Reading mutations at a nanobody interface

The target is a bacterial Immunity protein 35 domain-containing protein.

Target sequence: MNKDELRDRLIKEKISRSLYSLDGGLPDEKLCLDRENGYWFIYYSERGIKTGMINFPTENEACQYIYDQINEIIIDKTNNSRKRS

Starting nanobody binder, numbered sequentially along the chain: EVQLVESGGGLVQPGGSLRLSCAASGFTFNRSVIIGWVRRAPGKGEELVARIILYGGITSYADSVKGRFTISADISKNTAYLQMNSLRVEDTAVYYCARGTFAFSKRRISAGYWGQGTLVTVSS

Predicted structure:
Amino acid sequence: MNKDELRDRLIKEKISRSLYSLDGGLPDEKLCLDRENGYWFIYYSERGIKTGMINFPTENEACQYIYDQINEIIIDKTNNSRKRS
Amino acid sequence: EVQLVESGGGLVQPGGSLRLSCAASGFTFNRSVIIGWVRRAPGKGEELVARIILYGGITSYADSVKGRFTISADISKNTAYLQMNSLRVEDTAVYYCARGTFAFSKRRISAGYWGQGTLVTVSS
């Protein structure tokens, strides 16, 4: 899937925009997708710092990976409330 | 059921080495998996000492362990490892393996699945 298809899918599935940015930047506590110099990047942004940066050779791979990771964050929040209590 | 089982803890002298293992069951190690090692010493809070993102083998470490500890994973064995070298008394803690997300960080020690922990004691 490309970035436009990813954006549409996230909206259709009503996934909170508080979890991600598809336009890079340094938002607080968001998983980010960005493109620089022909490479696609995924990183976590918090307090002005990028962490866990991974690059991808294709848009399709990057978009699929960030989609999967957004869903893992949602699952993690659900499991965290059950397992840690 | 997802489970993480730590092993390899024990008593070691300062300057010594230990290798911790974290065997996973109920899920398969794949490129979306992120594993971390968290330690808790008596009277202290939790510290994320190492994290690995299996996609690309991307690792990060706490400043307190950089250059001494190495996190790794063996996908074929469904197991993550923490190699601890040049151990110090202050490394004494219970060490937990955890499966988290990209949000699993020094500032947010939160993960969906945790092991029971393995005790590491560094003492003369």

All structures and binding changes here are computational predictions, and none has been checked by measurement.

The starting design is the first baseline. The binder's Arg31 in CDR1 and Gly112 in CDR3 make backbone hydrogen bonds to target Tyr65 and Asp76, respectively. Is R31S with G112A a predicted gain, loss or wash?

A gain, and this design becomes the baseline. Both backbone bonds survive, and the new methyl group of Ala112 rests against target Asp76. That contact, or a backbone stiffer than glycine's, may help, but this design cannot separate the two mutations.

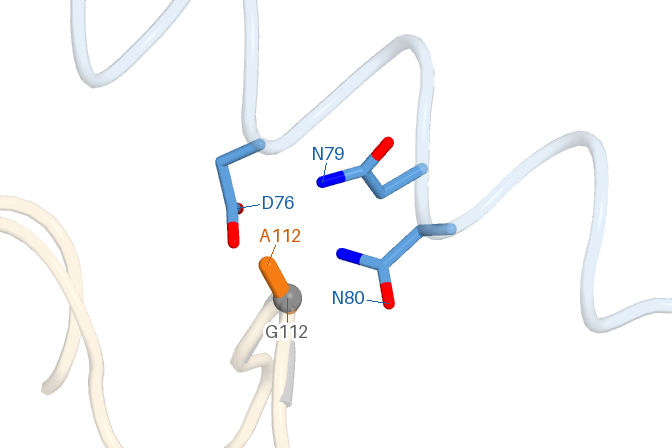
G112A near target Asp76, Asn79 and Asn80, with the old residue in gray, the new side chain in orange and target residues in blue. Each close-up shows one of several predicted models, with close polar atoms joined by dashes; only those that persist from model to model count as bonds in the text.

The binder's Phe102, in CDR3, sits among target Leu31, Ile42, Tyr44, Gly52, Ile54, Tyr65 and Gln69. Is F102W neutral as far as predicted binding goes?

No, it is detrimental, and the baseline stands. The variant cannot be placed reliably on the target, so its contacts are unknown. Tryptophan's double ring is plausibly too bulky for this largely hydrophobic pocket.

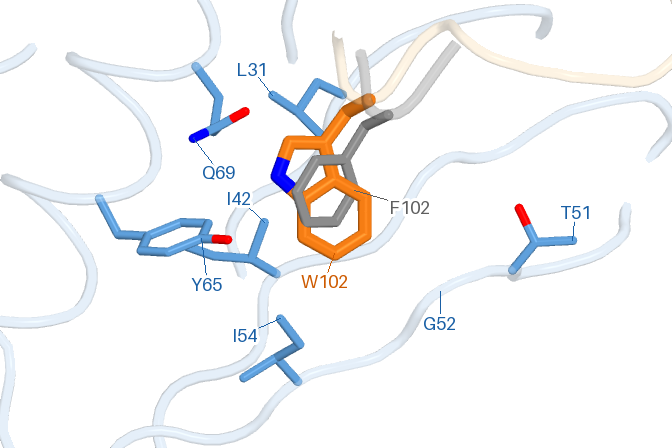
F102W among target Leu31, Ile42, Ile54, Tyr65 and Gln69.

In the binder's CDR3, Thr101 lies against Glu72, Ile73 and Asp76 on a target helix, while Ala111 only grazes Asp76. Can you say whether T101N with A111P raises predicted binding?

It lowers it, so neither mutation is kept. Asn101 stays on target Ile73 and hydrogen-bonds to Asp76 but leaves Glu72. Pro111 just brushes target Asn80, and binder Phe102 gains contact with target Tyr43. The cost could come from losing threonine's fit against the helix, from proline constraining the loop, or from both.

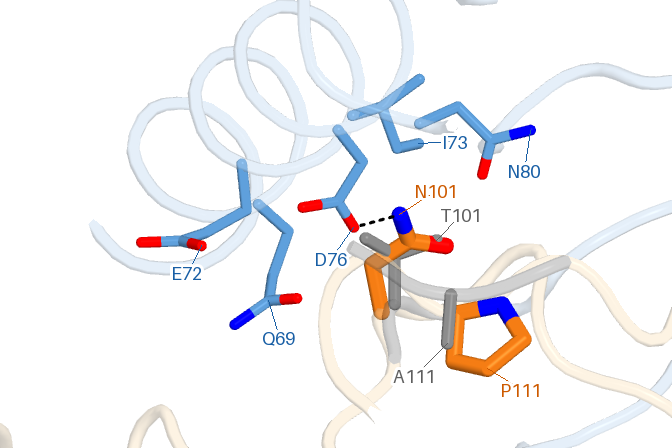
T101N and A111P with target Glu72, Ile73, Asp76 and Asn80.

The binder's Tyr55, in CDR2, covers target Ile54, Phe56 and Tyr65, and its Arg99, in CDR3, forms a salt bridge with target Glu72. True or false: a design with Y55F and R99I is expected to outperform the baseline?

False, it is predicted to bind far more weakly and is dropped. No dependable model of the complex emerges. Isoleucine cannot make the salt bridge, which is a likely cost, although the loss of the tyrosine hydroxyl may also matter.

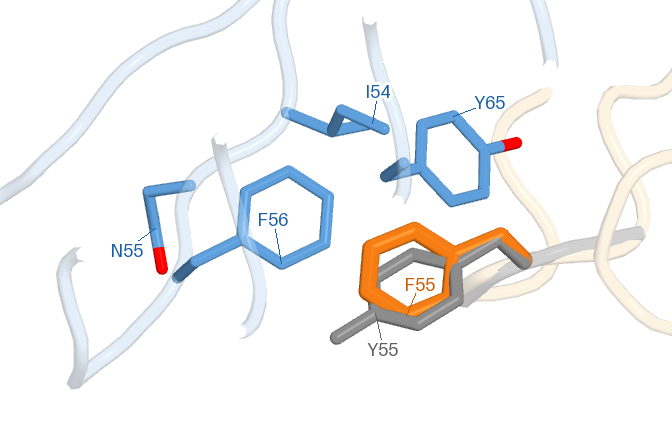
Y55F, with the variant laid onto the earlier design's pose, beside target Ile54, Asn55, Phe56 and Tyr65.

The binder's Ser32, in CDR1, makes a backbone hydrogen bond to target Gln69, and its Phe102 fills the pocket around target Leu31, Ile42 and Ile54. Is a design with S32N and F102M predicted to bind more strongly?

Yes, it appears to, and it becomes the baseline. Asn32 keeps the backbone bond and adds a hydrogen bond to target Asp68. Met102 occupies much the same pocket, touching target Tyr43 instead of Tyr44, and its backbone bonds to Gln69. Binder Ala103 reaches target Ile73, while binder Ser31 loses its bond to Tyr65 and binder Thr101 leaves Asp76. The extra polar contact and methionine's flexibility are both plausible benefits, and neither can take sole credit.

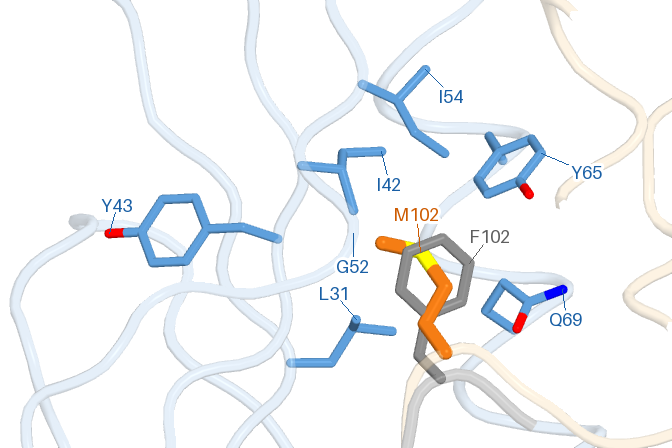
F102M among target Leu31, Ile42, Tyr43, Ile54 and Gln69.

The binder's Thr101 now rests on target Glu72 and Ile73. As a quick check, is T101Y a gain, a loss or a wash?

A large predicted loss, so threonine stays. Tyr101 lies against target Tyr44 and hydrogen-bonds to the backbone of Thr51 and Gly52, and the binder shifts. Its Lys106 gains a salt bridge with target Glu29, but its Arg108 nears the like-charged target Arg84, and its Met102 loses target Leu31 and Ile42. The ring probably cannot fit where threonine does, and accommodating it unseats the neighboring methionine.

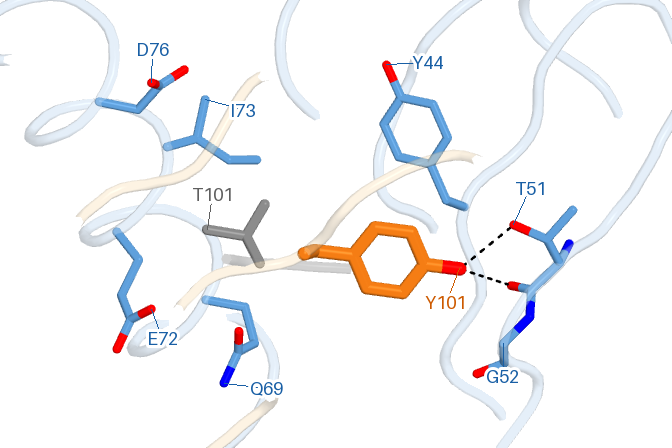
T101Y with target Tyr44, Thr51, Gly52, Glu72 and Ile73.

The binder's Met102 holds the pocket, and next to it Ala103 touches target Tyr44 and Ile73. Is M102F with A103L a neutral change?

No, it is predicted to be highly detrimental, and the baseline stands. Both new residues keep their predecessors' partners, so the local contacts do not explain the drop. Elsewhere, binder Arg108 gains bonds to target Tyr44 and Glu46, while the binder's Ile53, Tyr55 and framework Glu46 lose target Gly52, Tyr65 and Arg84, respectively. Added bulk at these adjacent positions may disturb how the binder sits.

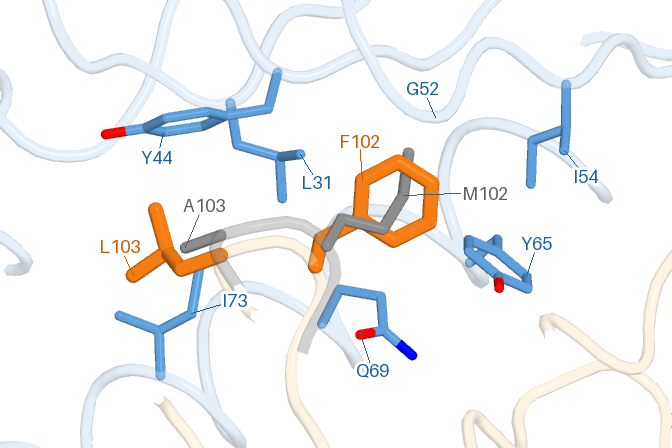
M102F and A103L with target Leu31, Tyr44, Ile54, Gln69 and Ile73.

Farther along CDR3, the binder's Ser105 hydrogen-bonds to target Glu46. Does S105K raise predicted binding?

It does not; it lowers it, and serine stays. Lys105 lies along target Tyr44 and Glu46 and hydrogen-bonds to Thr51, but forms no salt bridge with Glu46. Binder Met102 also loses target Tyr65. Lysine seems too long to put its charge where the short hydroxyl meets the carboxylate.

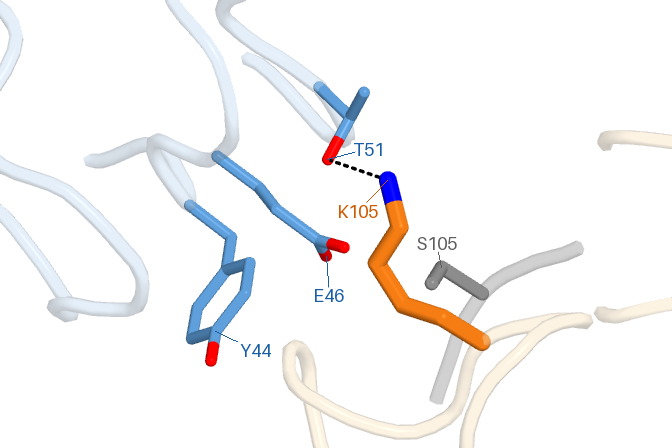
S105K beside target Tyr44, Glu46 and Thr51.

The binder's Arg107, in CDR3, leans on target Glu46 and Arg47, bringing positive charges close together. True or false: R107D would outperform the baseline?

False, the two are predicted to roughly tie, and the baseline keeps arginine. Asp107 hardly reaches either target residue, while binder Trp114 gains contact with target Lys83. Relief from repulsion may be offset by lost packing, or this position may simply contribute little.

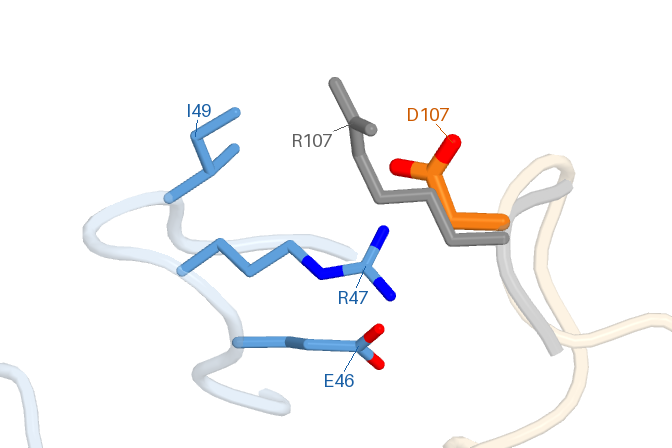
R107D near target Glu46, Arg47 and Ile49.

The binder's Asn32 hydrogen-bonds to target Asp68 and, through its backbone, to Gln69. Is the N32Y design predicted to bind more strongly?

No, it appears to bind more weakly and is set aside. Tyr32 rests against target Tyr65, and binder Ala112 picks up target Ile75, but the bonds to Asp68 and Gln69 are gone. Aromatic contact is apparently a poor trade for those polar links to the helix.

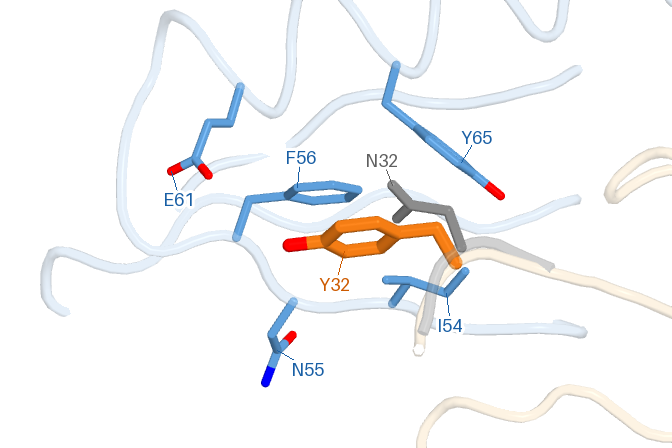
N32Y, with the old binder laid onto the new pose, near target Ile54, Phe56, Glu61 and Tyr65.

Take the binder's Asn32 again, bonded to target Asp68 and Gln69, along with its Met102 in the pocket. Is N32K with M102Q a gain, a loss or a wash?

A large predicted loss, and neither mutation is kept. The modelled placement is too uncertain to read contacts from. Glutamine is close to methionine in size but would bury a polar amide among hydrophobic residues, and lysine may be too long to reproduce asparagine's bond. Either could be responsible.

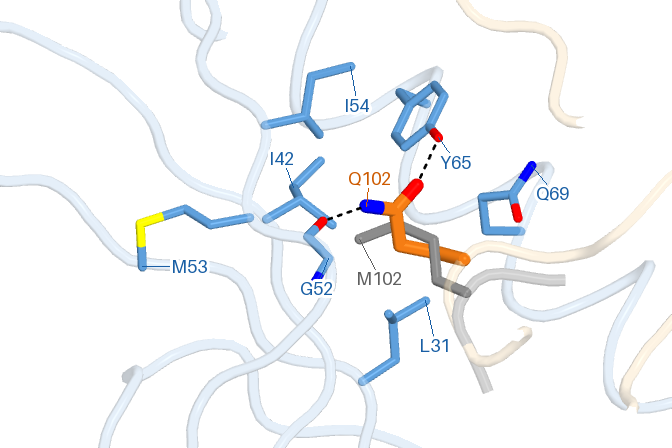
M102Q among target Leu31, Ile42, Ile54, Tyr65 and Gln69.

In the baseline, the binder's Ser31 makes only glancing contact with target Tyr65. Is S31R, which restores the starting residue, neutral for predicted binding?

No, it is beneficial, and this design becomes the baseline. Arg31 regains the backbone bond to target Tyr65, binder Asn32 settles against target Asp68, and binder Trp114 meets target Lys83. Meanwhile binder Met102 loses Tyr65 and its backbone bond to Gln69, and binder Ala103 loses Ile73. Better seating of CDR1 may outweigh those losses. The result also hints that G112A drove the earlier gain with R31S, though the surrounding sequence has since changed.

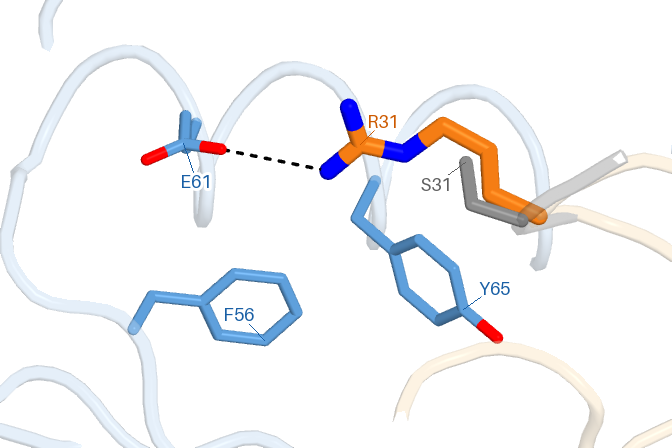
S31R near target Phe56, Glu61 and Tyr65.

The binder's Tyr55 lies over target Ile54, Phe56 and Tyr65. Can you say whether Y55W raises predicted binding?

It lowers it, so tyrosine stays. Trp55 keeps target Ile54 and Phe56 and hydrogen-bonds to the backbone of Asn55, but gives up Tyr65. Binder Arg108 also loses a salt bridge with target Glu29, and binder Trp114 leaves target Arg82. The larger ring probably matches this patch less well and nudges distant contacts apart.

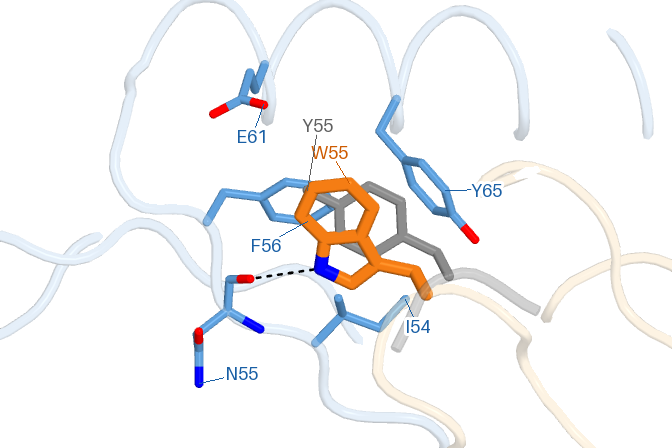
Y55W beside target Ile54, Asn55, Phe56 and Tyr65.

The binder's Ile109, in CDR3, makes a backbone hydrogen bond to target Arg82. True or false: I109S would bind better than the baseline?

False, it is predicted to underperform and is dropped. Ser109 has no consistent partner on the target. Binder Arg108 moves near the like-charged target Lys77, and the binder's Glu46 loses target Arg84. Since serine has the same backbone atoms, the isoleucine side chain probably helps indirectly, by holding the loop in shape.

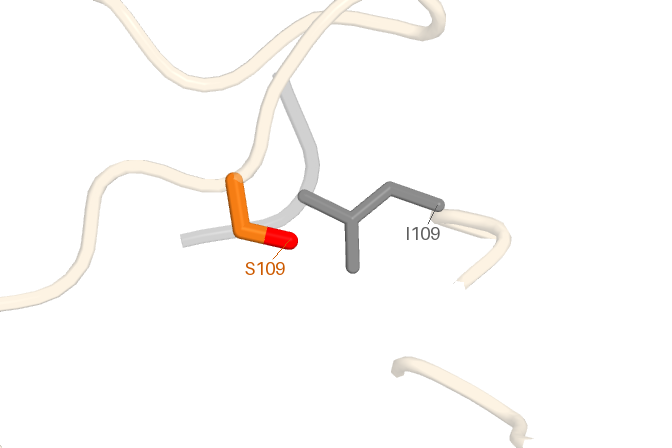
I109S, with no target residue close enough to be drawn.

The binder's Ala103 now touches target Tyr44. Is A103Y a gain, a loss or a wash?

A predicted loss, and alanine stays. Tyr103 contacts target Tyr44 and Ile73 and hydrogen-bonds to the backbone of Leu19 and Glu29. Binder Met102 regains its backbone bond to target Gln69, while the binder's Glu46 leaves target Arg84. These mostly added contacts do not explain the result. Together with the design containing A103L, it suggests that a large side chain fits here only at a cost.

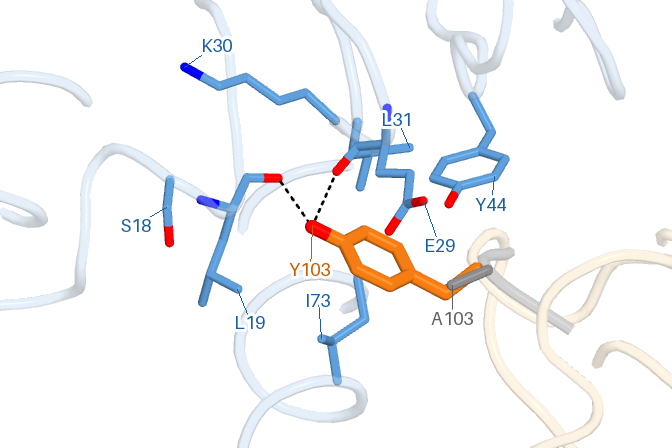
A103Y with target Leu19, Glu29, Tyr44 and Ile73.

The binder's Arg31 makes a backbone bond to target Tyr65, and its Met102 touches target Leu31, Ile42, Tyr43, Gly52, Ile54 and Gln69. Is R31S with M102P neutral for predicted binding?

No, it is detrimental, and the baseline stands. Ser31 only skims target Tyr65. Pro102 touches target Leu31, Tyr44, Gln69 and Ile73 but misses Ile42, Tyr43, Gly52 and Ile54. Proline is probably too short to fill the pocket, though its share is unclear because serine at binder position 31 already ranks below arginine.

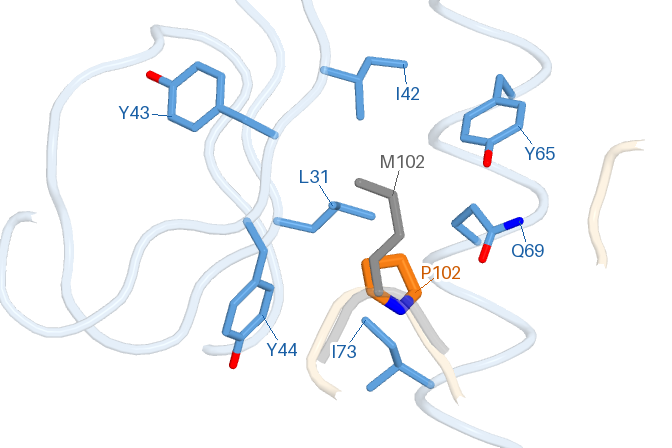
M102P with target Leu31, Ile42, Tyr44, Gln69 and Ile73.

The binder's Asn32 bonds to target Asp68 and Gln69, while its Tyr55 covers target Ile54, Phe56 and Tyr65. Is a design with N32L and Y55D predicted to bind more strongly?

No, it appears to bind far more weakly and is discarded. Leu32 takes over the patch that tyrosine covered, and Asp55 scarcely meets target Ile54 and Asn55. Binder Arg31 and Arg51 find new bonds to the target backbone, but binder Ile58 loses target Ile54 and binder Ala112 loses its bond to Asp76. The likely trouble is a double mismatch, with a nonpolar residue replacing a polar link and a charge facing a hydrophobic surface.

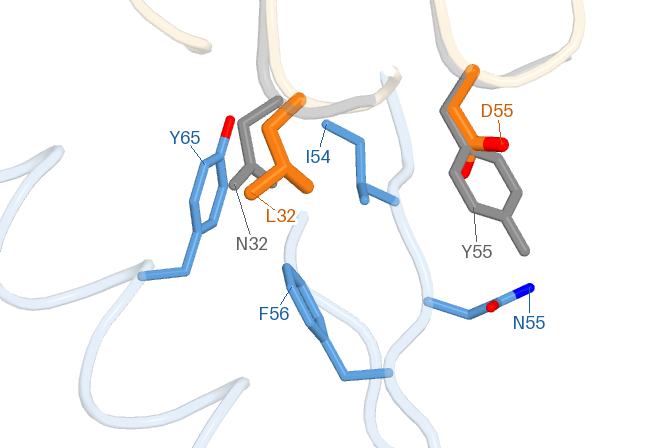
N32L and Y55D, with the old binder laid onto the new pose, near target Ile54, Asn55, Phe56 and Tyr65.

The binder's Met102 spans the pocket from target Leu31, Ile42 and Tyr43 to Gly52, Ile54 and Gln69. Does M102I raise predicted binding?

It does not; it lowers it, and methionine stays. Ile102 keeps target Leu31, Ile42 and Tyr43 and makes a backbone bond to Gln69, but no longer reaches Gly52 or Ile54. Binder Ile58 also loses target Ile54, and binder Ala112 switches its backbone bond from target Asp76 to Asn79. Hydrophobicity alone seems insufficient, as the shorter, branched chain covers less of the pocket.

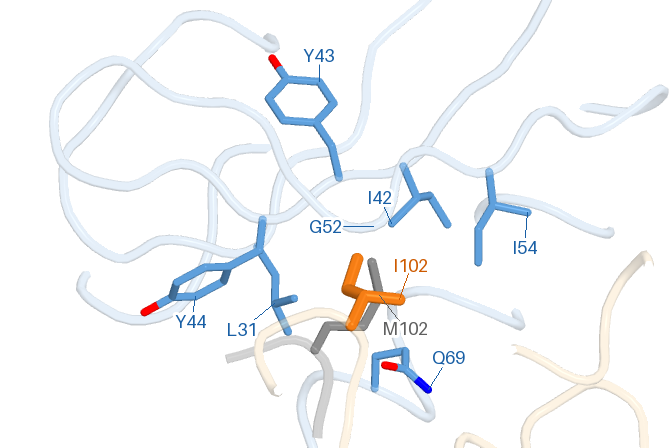
M102I among target Leu31, Ile42, Tyr43, Gly52 and Ile54.

The binder's Ser105 still hydrogen-bonds to target Glu46. True or false: S105T is expected to outperform the baseline?

True, it is predicted to bind better and becomes the baseline. Thr105 keeps the hydrogen bond and also nestles against target Tyr44 and Glu46. Binder Met102 recovers its backbone bond to target Gln69 and binder Ala103 returns to Ile73, although binder Trp114 leaves target Arg82 and Lys83. The extra methyl group probably adds packing while leaving the hydroxyl in place.

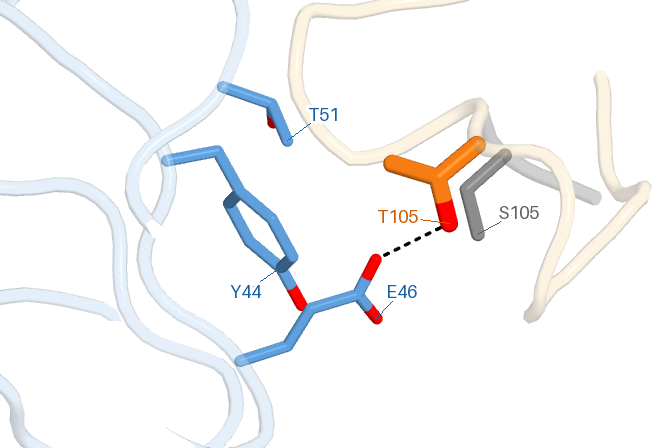
S105T beside target Tyr44, Glu46 and Thr51.

This design ranks highest in the series. It differs from the start by S32N, F102M, S105T and G112A, is predicted to bind far better, and has a confidently modelled interface.

Final sequence: EVQLVESGGGLVQPGGSLRLSCAASGFTFNRNVIIGWVRRAPGKGEELVARIILYGGITSYADSVKGRFTISADISKNTAYLQMNSLRVEDTAVYYCARGTMAFTKRRISAAYWGQGTLVTVSS

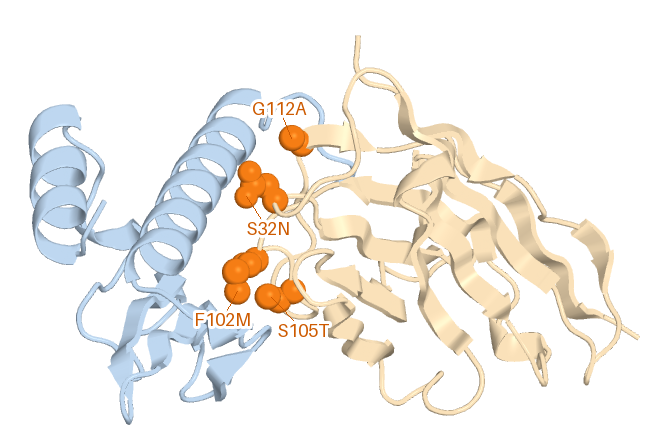
The whole final complex, with the target in pale blue, the binder in pale orange and the side chains that differ from the start as orange spheres.

The predictions favor a binder whose CDR3 fills the target pocket around Leu31, Ile42 and Ile54 with a flexible hydrophobic side chain at position 102. Methionine ranks above isoleucine there and phenylalanine above tryptophan, though methionine and phenylalanine are never compared in isolation. Nearby binder residues do best small, with Thr101 against the target helix, Ala103 on target Tyr44, and Thr105 offering a hydroxyl to target Glu46.

Around that core, the favored binder lays Tyr55 over target Ile54, Phe56 and Tyr65. Its Arg31, Asn32, Arg99 and Ala112 make backbone or side-chain links to target Tyr65, Asp68, Glu72 and Asp76, respectively. Its Ile109 seems to support the loop, while position 107 tolerates a charge reversal.

The predictions argue against bulky rings at binder positions 32, 101 and 103, tryptophan at 55 or 102, lysine at 105 and serine at 109. With less certainty, because the mutations come in pairs, they also argue against glutamine or proline at 102, a charge at 55 and removal of the Arg99 salt bridge.